# Nanobody mutants against Puccinia holo-[acyl-carrier-protein] synthase

The target is holo-[acyl-carrier-protein] synthase from Puccinia, possibly a single domain of it.

Target sequence: MVVRLSTWIVDISGWEPDPIEWTATLAQFSPEIQAKIRSYHHHIDAQRSLVGKLLVHTIVCRTYSVPWDSIKIQTRSDGKPYLDTPLPPGCRFQFNLSHDGSMVVCCFSEENWGPLTTQATTQKISVSPGIQATR

Starting nanobody (numbered sequentially, like the target): EVQLQASGGGLVQAGGSLRLSCAASRSISIFPKLGWYRQAPGKQRELVASITGGIILIYPDSVKGRFAISRDNAENTVYLQMNSLKPEDTAVYYCNTRSRSGRNFWGQGTQVTVSS

In silico complex, binder last:
Amino acid sequence: MVVRLSTWIVDISGWEPDPIEWTATLAQFSPEIQAKIRSYHHHIDAQRSLVGKLLVHTIVCRTYSVPWDSIKIQTRSDGKPYLDTPLPPGCRFQFNLSHDGSMVVCCFSEENWGPLTTQATTQKISVSPGIQATR
Amino acid sequence: EVQLQASGGGLVQAGGSLRLSCAASRSISIFPKLGWYRQAPGKQRELVASITGGIILIYPDSVKGRFAISRDNAENTVYLQMNSLKPEDTAVYYCNTRSRSGRNFWGQGTQVTVSS
Repeated sequence: MVVRLSTWIVDISGWEPDPIEWTATLAQFSPEIQAKIRSYHHHIDAQRSLVGKLLVHTIVCRTYSVPWDSIKIQTRSDGKPYLDTPLPPGCRFQFNLSHDGSMVVCCFSEENWGPLTTQATTQKISVSPGIQATR
Repeated sequence: EVQLQASGGGLVQAGGSLRLSCAASRSISIFPKLGWYRQAPGKQRELVASITGGIILIYPDSVKGRFAISRDNAENTVYLQMNSLKPEDTAVYYCNTRSRSGRNFWGQGTQVTVSS
């Protein structure tokens, strides 16, 4: 079994989303996710939540070549989120989302068929500066 | 279905800059993933930059800090700003969109040649 351990870190302190881009991005998610993100009292919490969902979708779509709309994130009875998306045979994906201040962090593991090995990486992920910088 | 047209390639000296453009035949805001790939002779096509949801930017280490992907939804255009170009950046560059259903759409390539 090949196991890869990865950490993706996003600093959103410099992120100033244009309302048009925010709406367009949010529209790509299910109505349930849209409603949850819109329910936050503080915009920073909505931003953290959206970035977290984007990270998981980005990682899963990139790694397993599954459709965006097939990605389902559910919550266990203990409150821990998990991926409820069918993956290719022999593949397992586990993740944990966290945040502190302006940092949004996704730690995840990828298990695939193969000889037993373990690899670990950490990546800093950039966010777009917003539509004001590119209009 | 979307048609993509990449442009902006050419010959440039090492250390120079180029901006590639990819015009789409319809709205790009419906595609959760937009990307640029490149293929050098004798090599496999590799990711150069992607943008997910208009927000999450991914770059391989070979171009990080030198290349920047962006988009303009009003113009249905995706850009790749390439700075500090090196001879190893010489390749045919392709733009790509990926639909929510997982379908890939590719543009015609544009040649970038970086002379030493």

Every structure and binding outcome here comes from prediction, and none has been measured.

## 1. F31L, I56Y, S101Y

In the binder, F31 of CDR1 grazes target Q28, I56 of CDR2 rests against target L54, and S101 of CDR3 brushes target P67. Predicted binding is far weaker than for the starting design, which is kept. The mutant cannot be placed reliably on the target. Tyrosine may be too bulky beside L54, but the three edits cannot be judged separately.

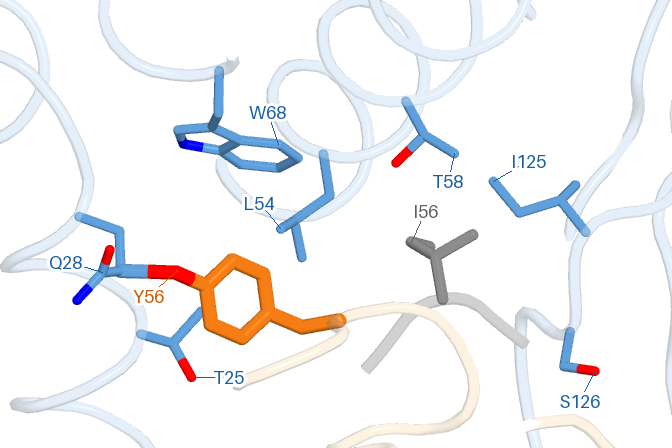
I56Y near target L54, T58 and W68, with the old side chain in gray, the new one in orange and target residues in blue. Only one of the repeated predictions is pictured each time, with dashes for its possible hydrogen bonds; some don't hold up in repeat predictions, and the text doesn't count them.

## 2. S29V, G53D, L57K

Binder S29 (CDR1) and G53 (CDR2) make backbone hydrogen bonds to target Q28 and T25, respectively. Binder L57 (CDR2) pairs its backbone with target S126 and lies along S126, V127 and S128. Predicted affinity falls sharply, so the starting design stays. No dependable pose emerges. New charges in two close-fitting CDR2 positions could be costly, although no edit is isolated.

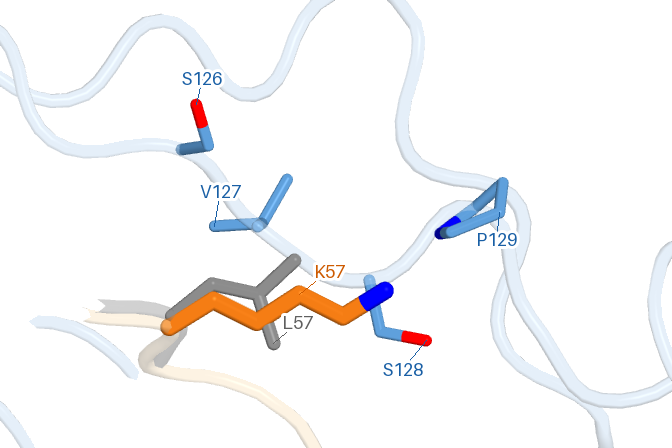
L57K beside target S126 to P129, with the mutant laid onto the earlier design's pose.

## 3. I56L

This edit moves a side-chain branch in the binder residue that touches target L54. The mutant comes out far behind the starting design in the prediction and is dropped. Its position on the target is uncertain, leaving no contacts to explain why so conservative an edit costs so much in this sequence.

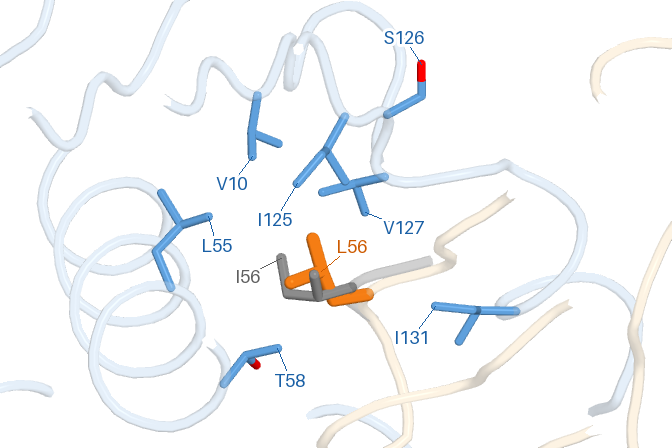
I56L among target V10, L55, T58 and I125 to V127.

## 4. S29N, I55L, I56S

Binder S29 bonds to target Q28, and binder I56 touches target L54. The binder's I55, in CDR2, nestles among target W15, T25, L54 and V127 while pairing its backbone with S128. The prediction ranks this mutant far worse, and the starting design remains. No pose is trustworthy. Reshaping one hydrophobic side chain and making its neighbor small and polar may undermine the CDR2 contact, though S29N could also contribute.

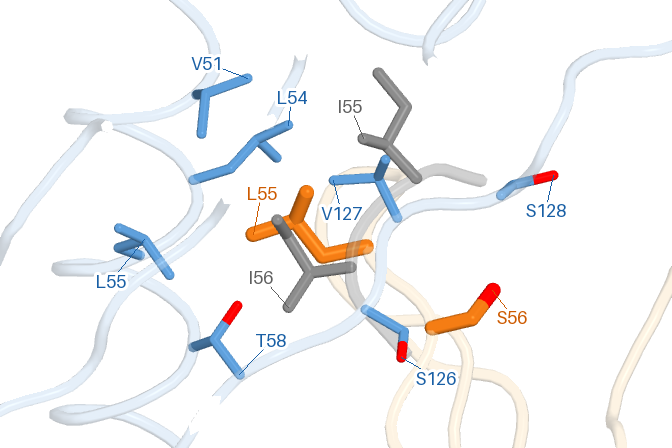
I55L and I56S near target L54, L55, T58 and V127, with the mutant laid onto the earlier design's pose.

## 5. G53S

Binder G53 hydrogen-bonds through its backbone to T25 on a target helix. With serine here, predicted binding is weaker, and the edit is discarded. Serine keeps the bond and adds contact with T25, but binder T52 loses its packing against target T58. Accommodating the hydroxyl-bearing side chain may nudge the loop.

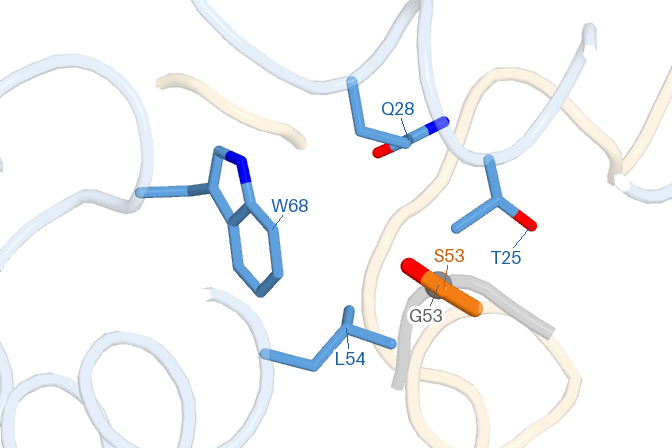
G53S near target T25, Q28, L54 and W68.

## 6. S29L

Binder S29 contributes a backbone hydrogen bond to target Q28. Predicted affinity rises with leucine, and this mutant becomes the best design so far. Binder L29 retains the bond and reaches A24 on the same target helix. The gain probably comes from covering a small nonpolar surface that serine leaves unused.

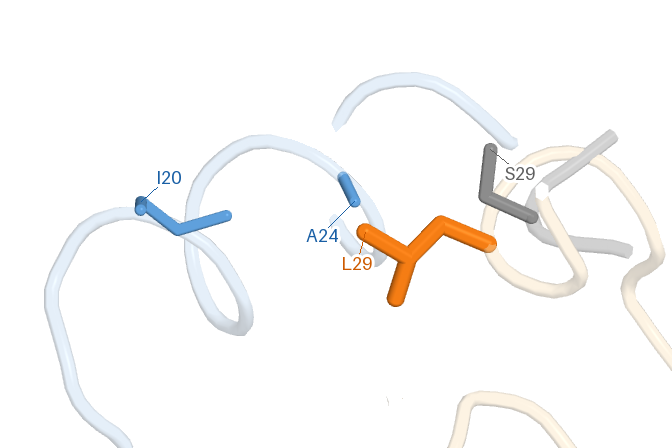
S29L beside target I20 and A24.

## 7. L57A, I58E, G102A

Binder L57 runs along target S126 to S128, and binder I58 (CDR2) sits against target W8, T58 and I125. In CDR3, binder G102 skims target P67. The mutant scores below the S29L design in the prediction and is set aside.

Binder A57 holds no stable contact, E58 trades its former partners for a salt bridge with target R62, and A102 meets target P67. The new contacts apparently cannot repay the lost strand pairing and hydrophobic packing.

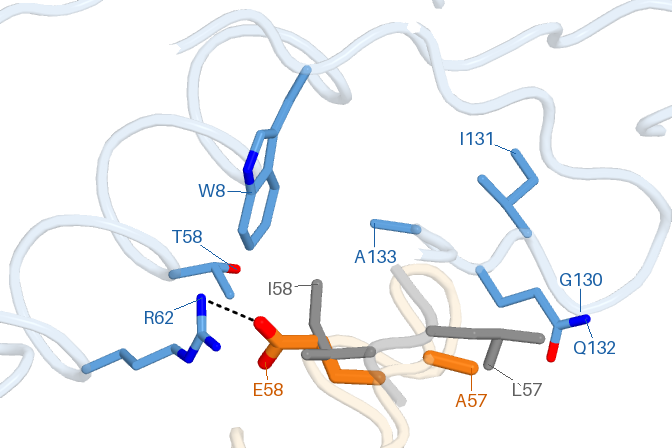
L57A and I58E, with target W8, T58, R62 and G130 to A133.

## 8. I55F

In the best design so far, binder I55 contacts target W15, T25 and L54 and pairs its backbone with S128. Phenylalanine makes predicted binding much weaker and is not retained.

The ring keeps those contacts and extends to target P17 and E21. However, binder P32 loses target Q28, and binder I58 loses target I125 while gaining R62. The larger residue seems to enlarge its own footprint at the expense of the fit elsewhere.

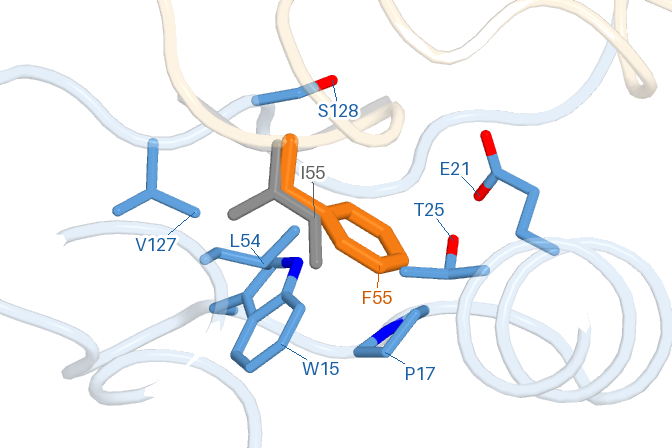
I55F among target W15, P17, E21, T25 and L54.

## 9. G54A, L57Y, S101Y

Binder G54 (CDR2) makes a backbone hydrogen bond to target S128, and L57 pairs with target S126. Binder S101 only brushes target P67 and D69. This mutant ranks worse in the prediction, leaving the S29L design in place.

Binder Y57 preserves the pairing and reaches target P129, while Y101 stays peripheral. Binder A54 now touches target T25, and both it and I55 lose their bonds to S128, though I55 gains target E21. Binder P32 and R100 also lose packing with target Q28 and W68, respectively. Alanine may distort a turn that suits glycine, but it is not tested alone.

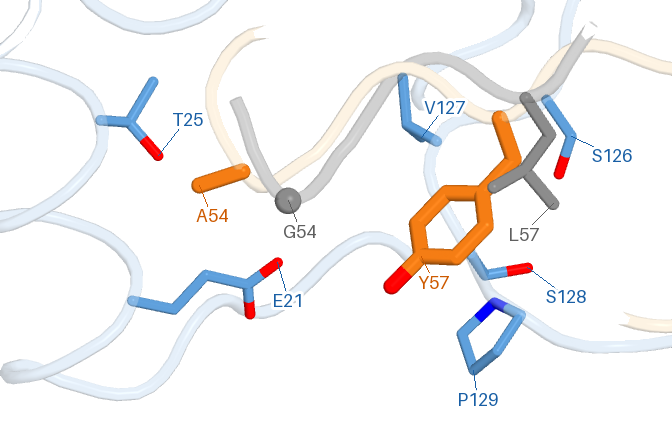
L57Y and G54A, with target E21, T25 and S126 to P129.

## 10. G53N, G54A, I55Y

Binder G53 and G54 make backbone bonds to target T25 and S128, respectively, and I55 sits among target W15, T25 and L54. Predicted affinity falls steeply, and the S29L design is kept. The prediction finds no convincing placement. Enlarging three consecutive residues plausibly crowds the loop, consistent with the effects of G53S and I55F alone.

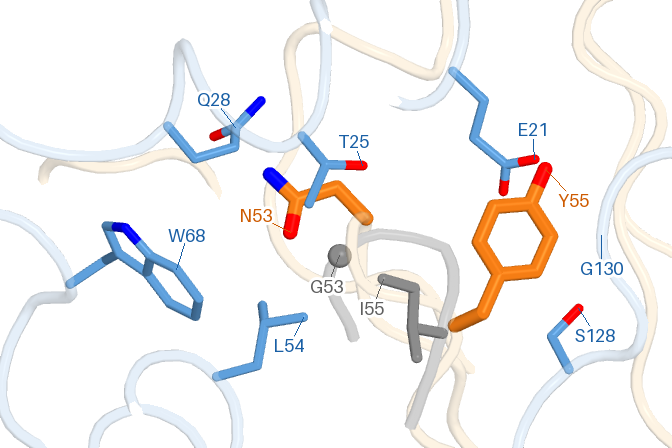
I55Y and G53N near target E21, T25, Q28 and L54, with the mutant laid onto the earlier design's pose.

## 11. I30Y, I56L, S101L

Binder I30 (CDR1) makes a backbone bond to target Q28, I56 lies against target L54 and L55, and S101 grazes target P67 and D69. The mutant comes out ahead in the prediction and becomes the best design so far, carrying all three edits alongside S29L.

Binder Y30 keeps the bond and adds contact with target A24, while L56 and L101 have the same partners as before. Binder L29 loses its bond to target Q28, and P32 loses contact with it. No single edit can be credited. Since I56L alone fares badly in mutant 3, its effect appears to depend on the surrounding sequence.

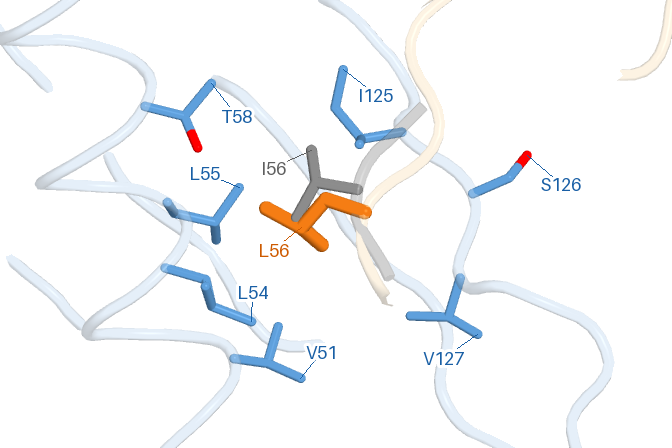
I56L among target V51, L54, L55, T58 and V127.

## 12. P32V, T52V, L101S

Binder P32 (CDR1) and T52 (CDR2) both lean on target W68, and T52 also hydrogen-bonds to target T58. Binder L101 lightly touches target P67 and D69. The mutant scores about level with mutant 11 in the prediction and is not adopted.

The pose is different: binder V32 meets target I12 and W15, V52 meets W15, and S101 has no lasting contact. The tie therefore says little about whether these residues suit the original site.

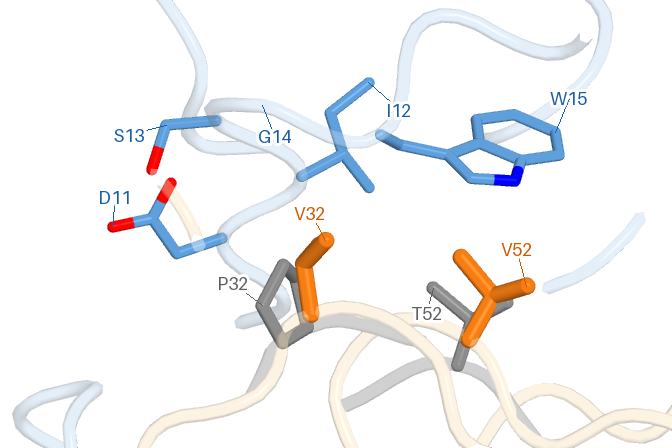
P32V and T52V near target D11 to W15, with the old binder laid onto the new pose.

## 13. T52V

This edit alone replaces with a methyl group the hydroxyl of binder T52, which bonds to target T58 and sits against W68. Predicted binding is far weaker, so mutant 11 stays.

The pose shifts, bringing binder V52 to target W15 and L56 to target V10. Binder I55 and L57 lose their backbone pairing with target S128 and S126. The hydroxyl probably helps hold CDR2 in register, as both mutants lacking it move.

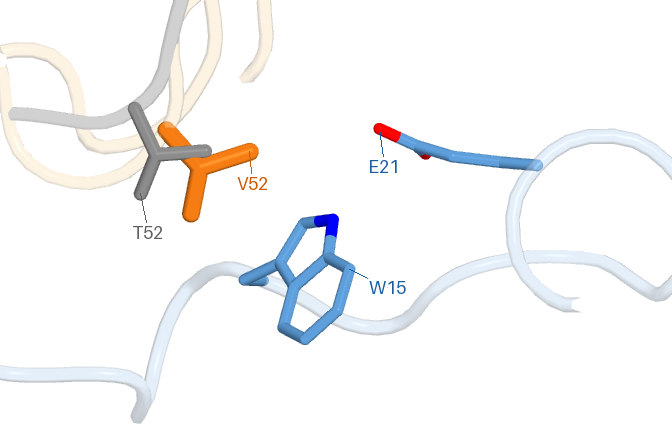
T52V near target W15 and E21, with the old binder laid onto the new pose.

## 14. G53A

Alanine adds a methyl group to binder G53, whose backbone bonds to target T25. Predicted affinity is essentially unchanged, and glycine is kept. Binder A53 preserves the bond and adds packing against T25, while binder R100 loses its packing against target W68. A methyl group seems tolerable where serine was not, although the two edits are made in different backgrounds.

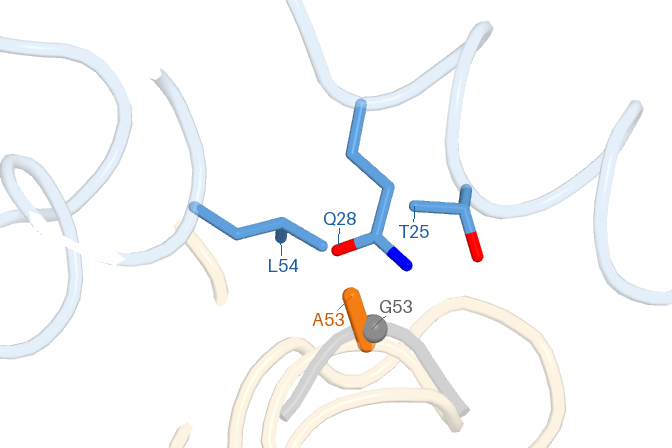
G53A near target T25, Q28 and L54.

## 15. Y30I

This edit restores the starting residue at binder Y30, which covers target A24 and bonds to Q28. The prediction ranks the two designs about equally, and tyrosine stays. Binder I30 only grazes target Q28, but L29 regains its backbone bond there, perhaps compensating. The predicted gain in mutant 11 thus seems not to require tyrosine, while I56L and S101L remain unseparated.

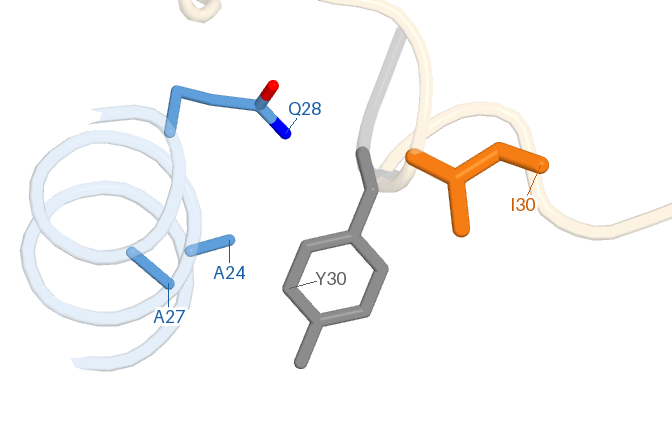
Y30I beside target A24, A27 and Q28.

## The final design and what the target favors

The best design overall is mutant 11, with S29L, I30Y, I56L and S101L. Its predicted binding is far stronger than that of the starting nanobody, and the modelled interface is moderately confident.

Final sequence: EVQLQASGGGLVQAGGSLRLSCAASRSILYFPKLGWYRQAPGKQRELVASITGGILLIYPDSVKGRFAISRDNAENTVYLQMNSLKPEDTAVYYCNTRSRLGRNFWGQGTQVTVSS

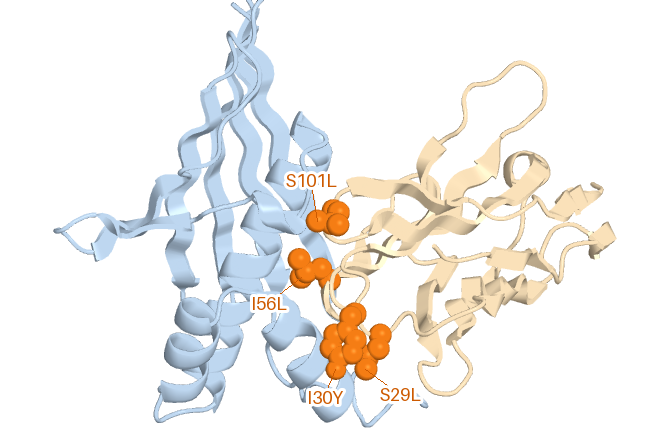
The whole final complex, with the target in pale blue, the binder in pale orange and side chains that differ from the start as orange spheres.

The predictions favor an interface built on CDR2. Binder T52 supplies a hydroxyl for target T58, glycine or alanine fits at 53, and glycine appears preferable at 54. Aliphatic side chains suit binder 55 to 58: I55 against target W15, T25, L54 and V127, L56 against L54 and L55, L57 along the strand, and I58 against W8, T58 and I125. This stretch also pairs its backbone with target S126 and S128.

In CDR1, the predictions favor leucine at 29 over target I20 and A24, and accept tyrosine or isoleucine at 30. Binder framework residues R71 and N73 engage target E21, while CDR3 R98 bonds to the backbone of target S65 and R100 meets Q28, W68 and D69, forming a salt bridge with the last. These four polar residues are never edited, so their importance is untested.

The predictions disfavor removing the hydroxyl at binder 52, serine at 53 and an aromatic ring at 55. Combinations that put charge into CDR2 also fare poorly, and added contacts tend not to pay when they disturb that loop's existing fit.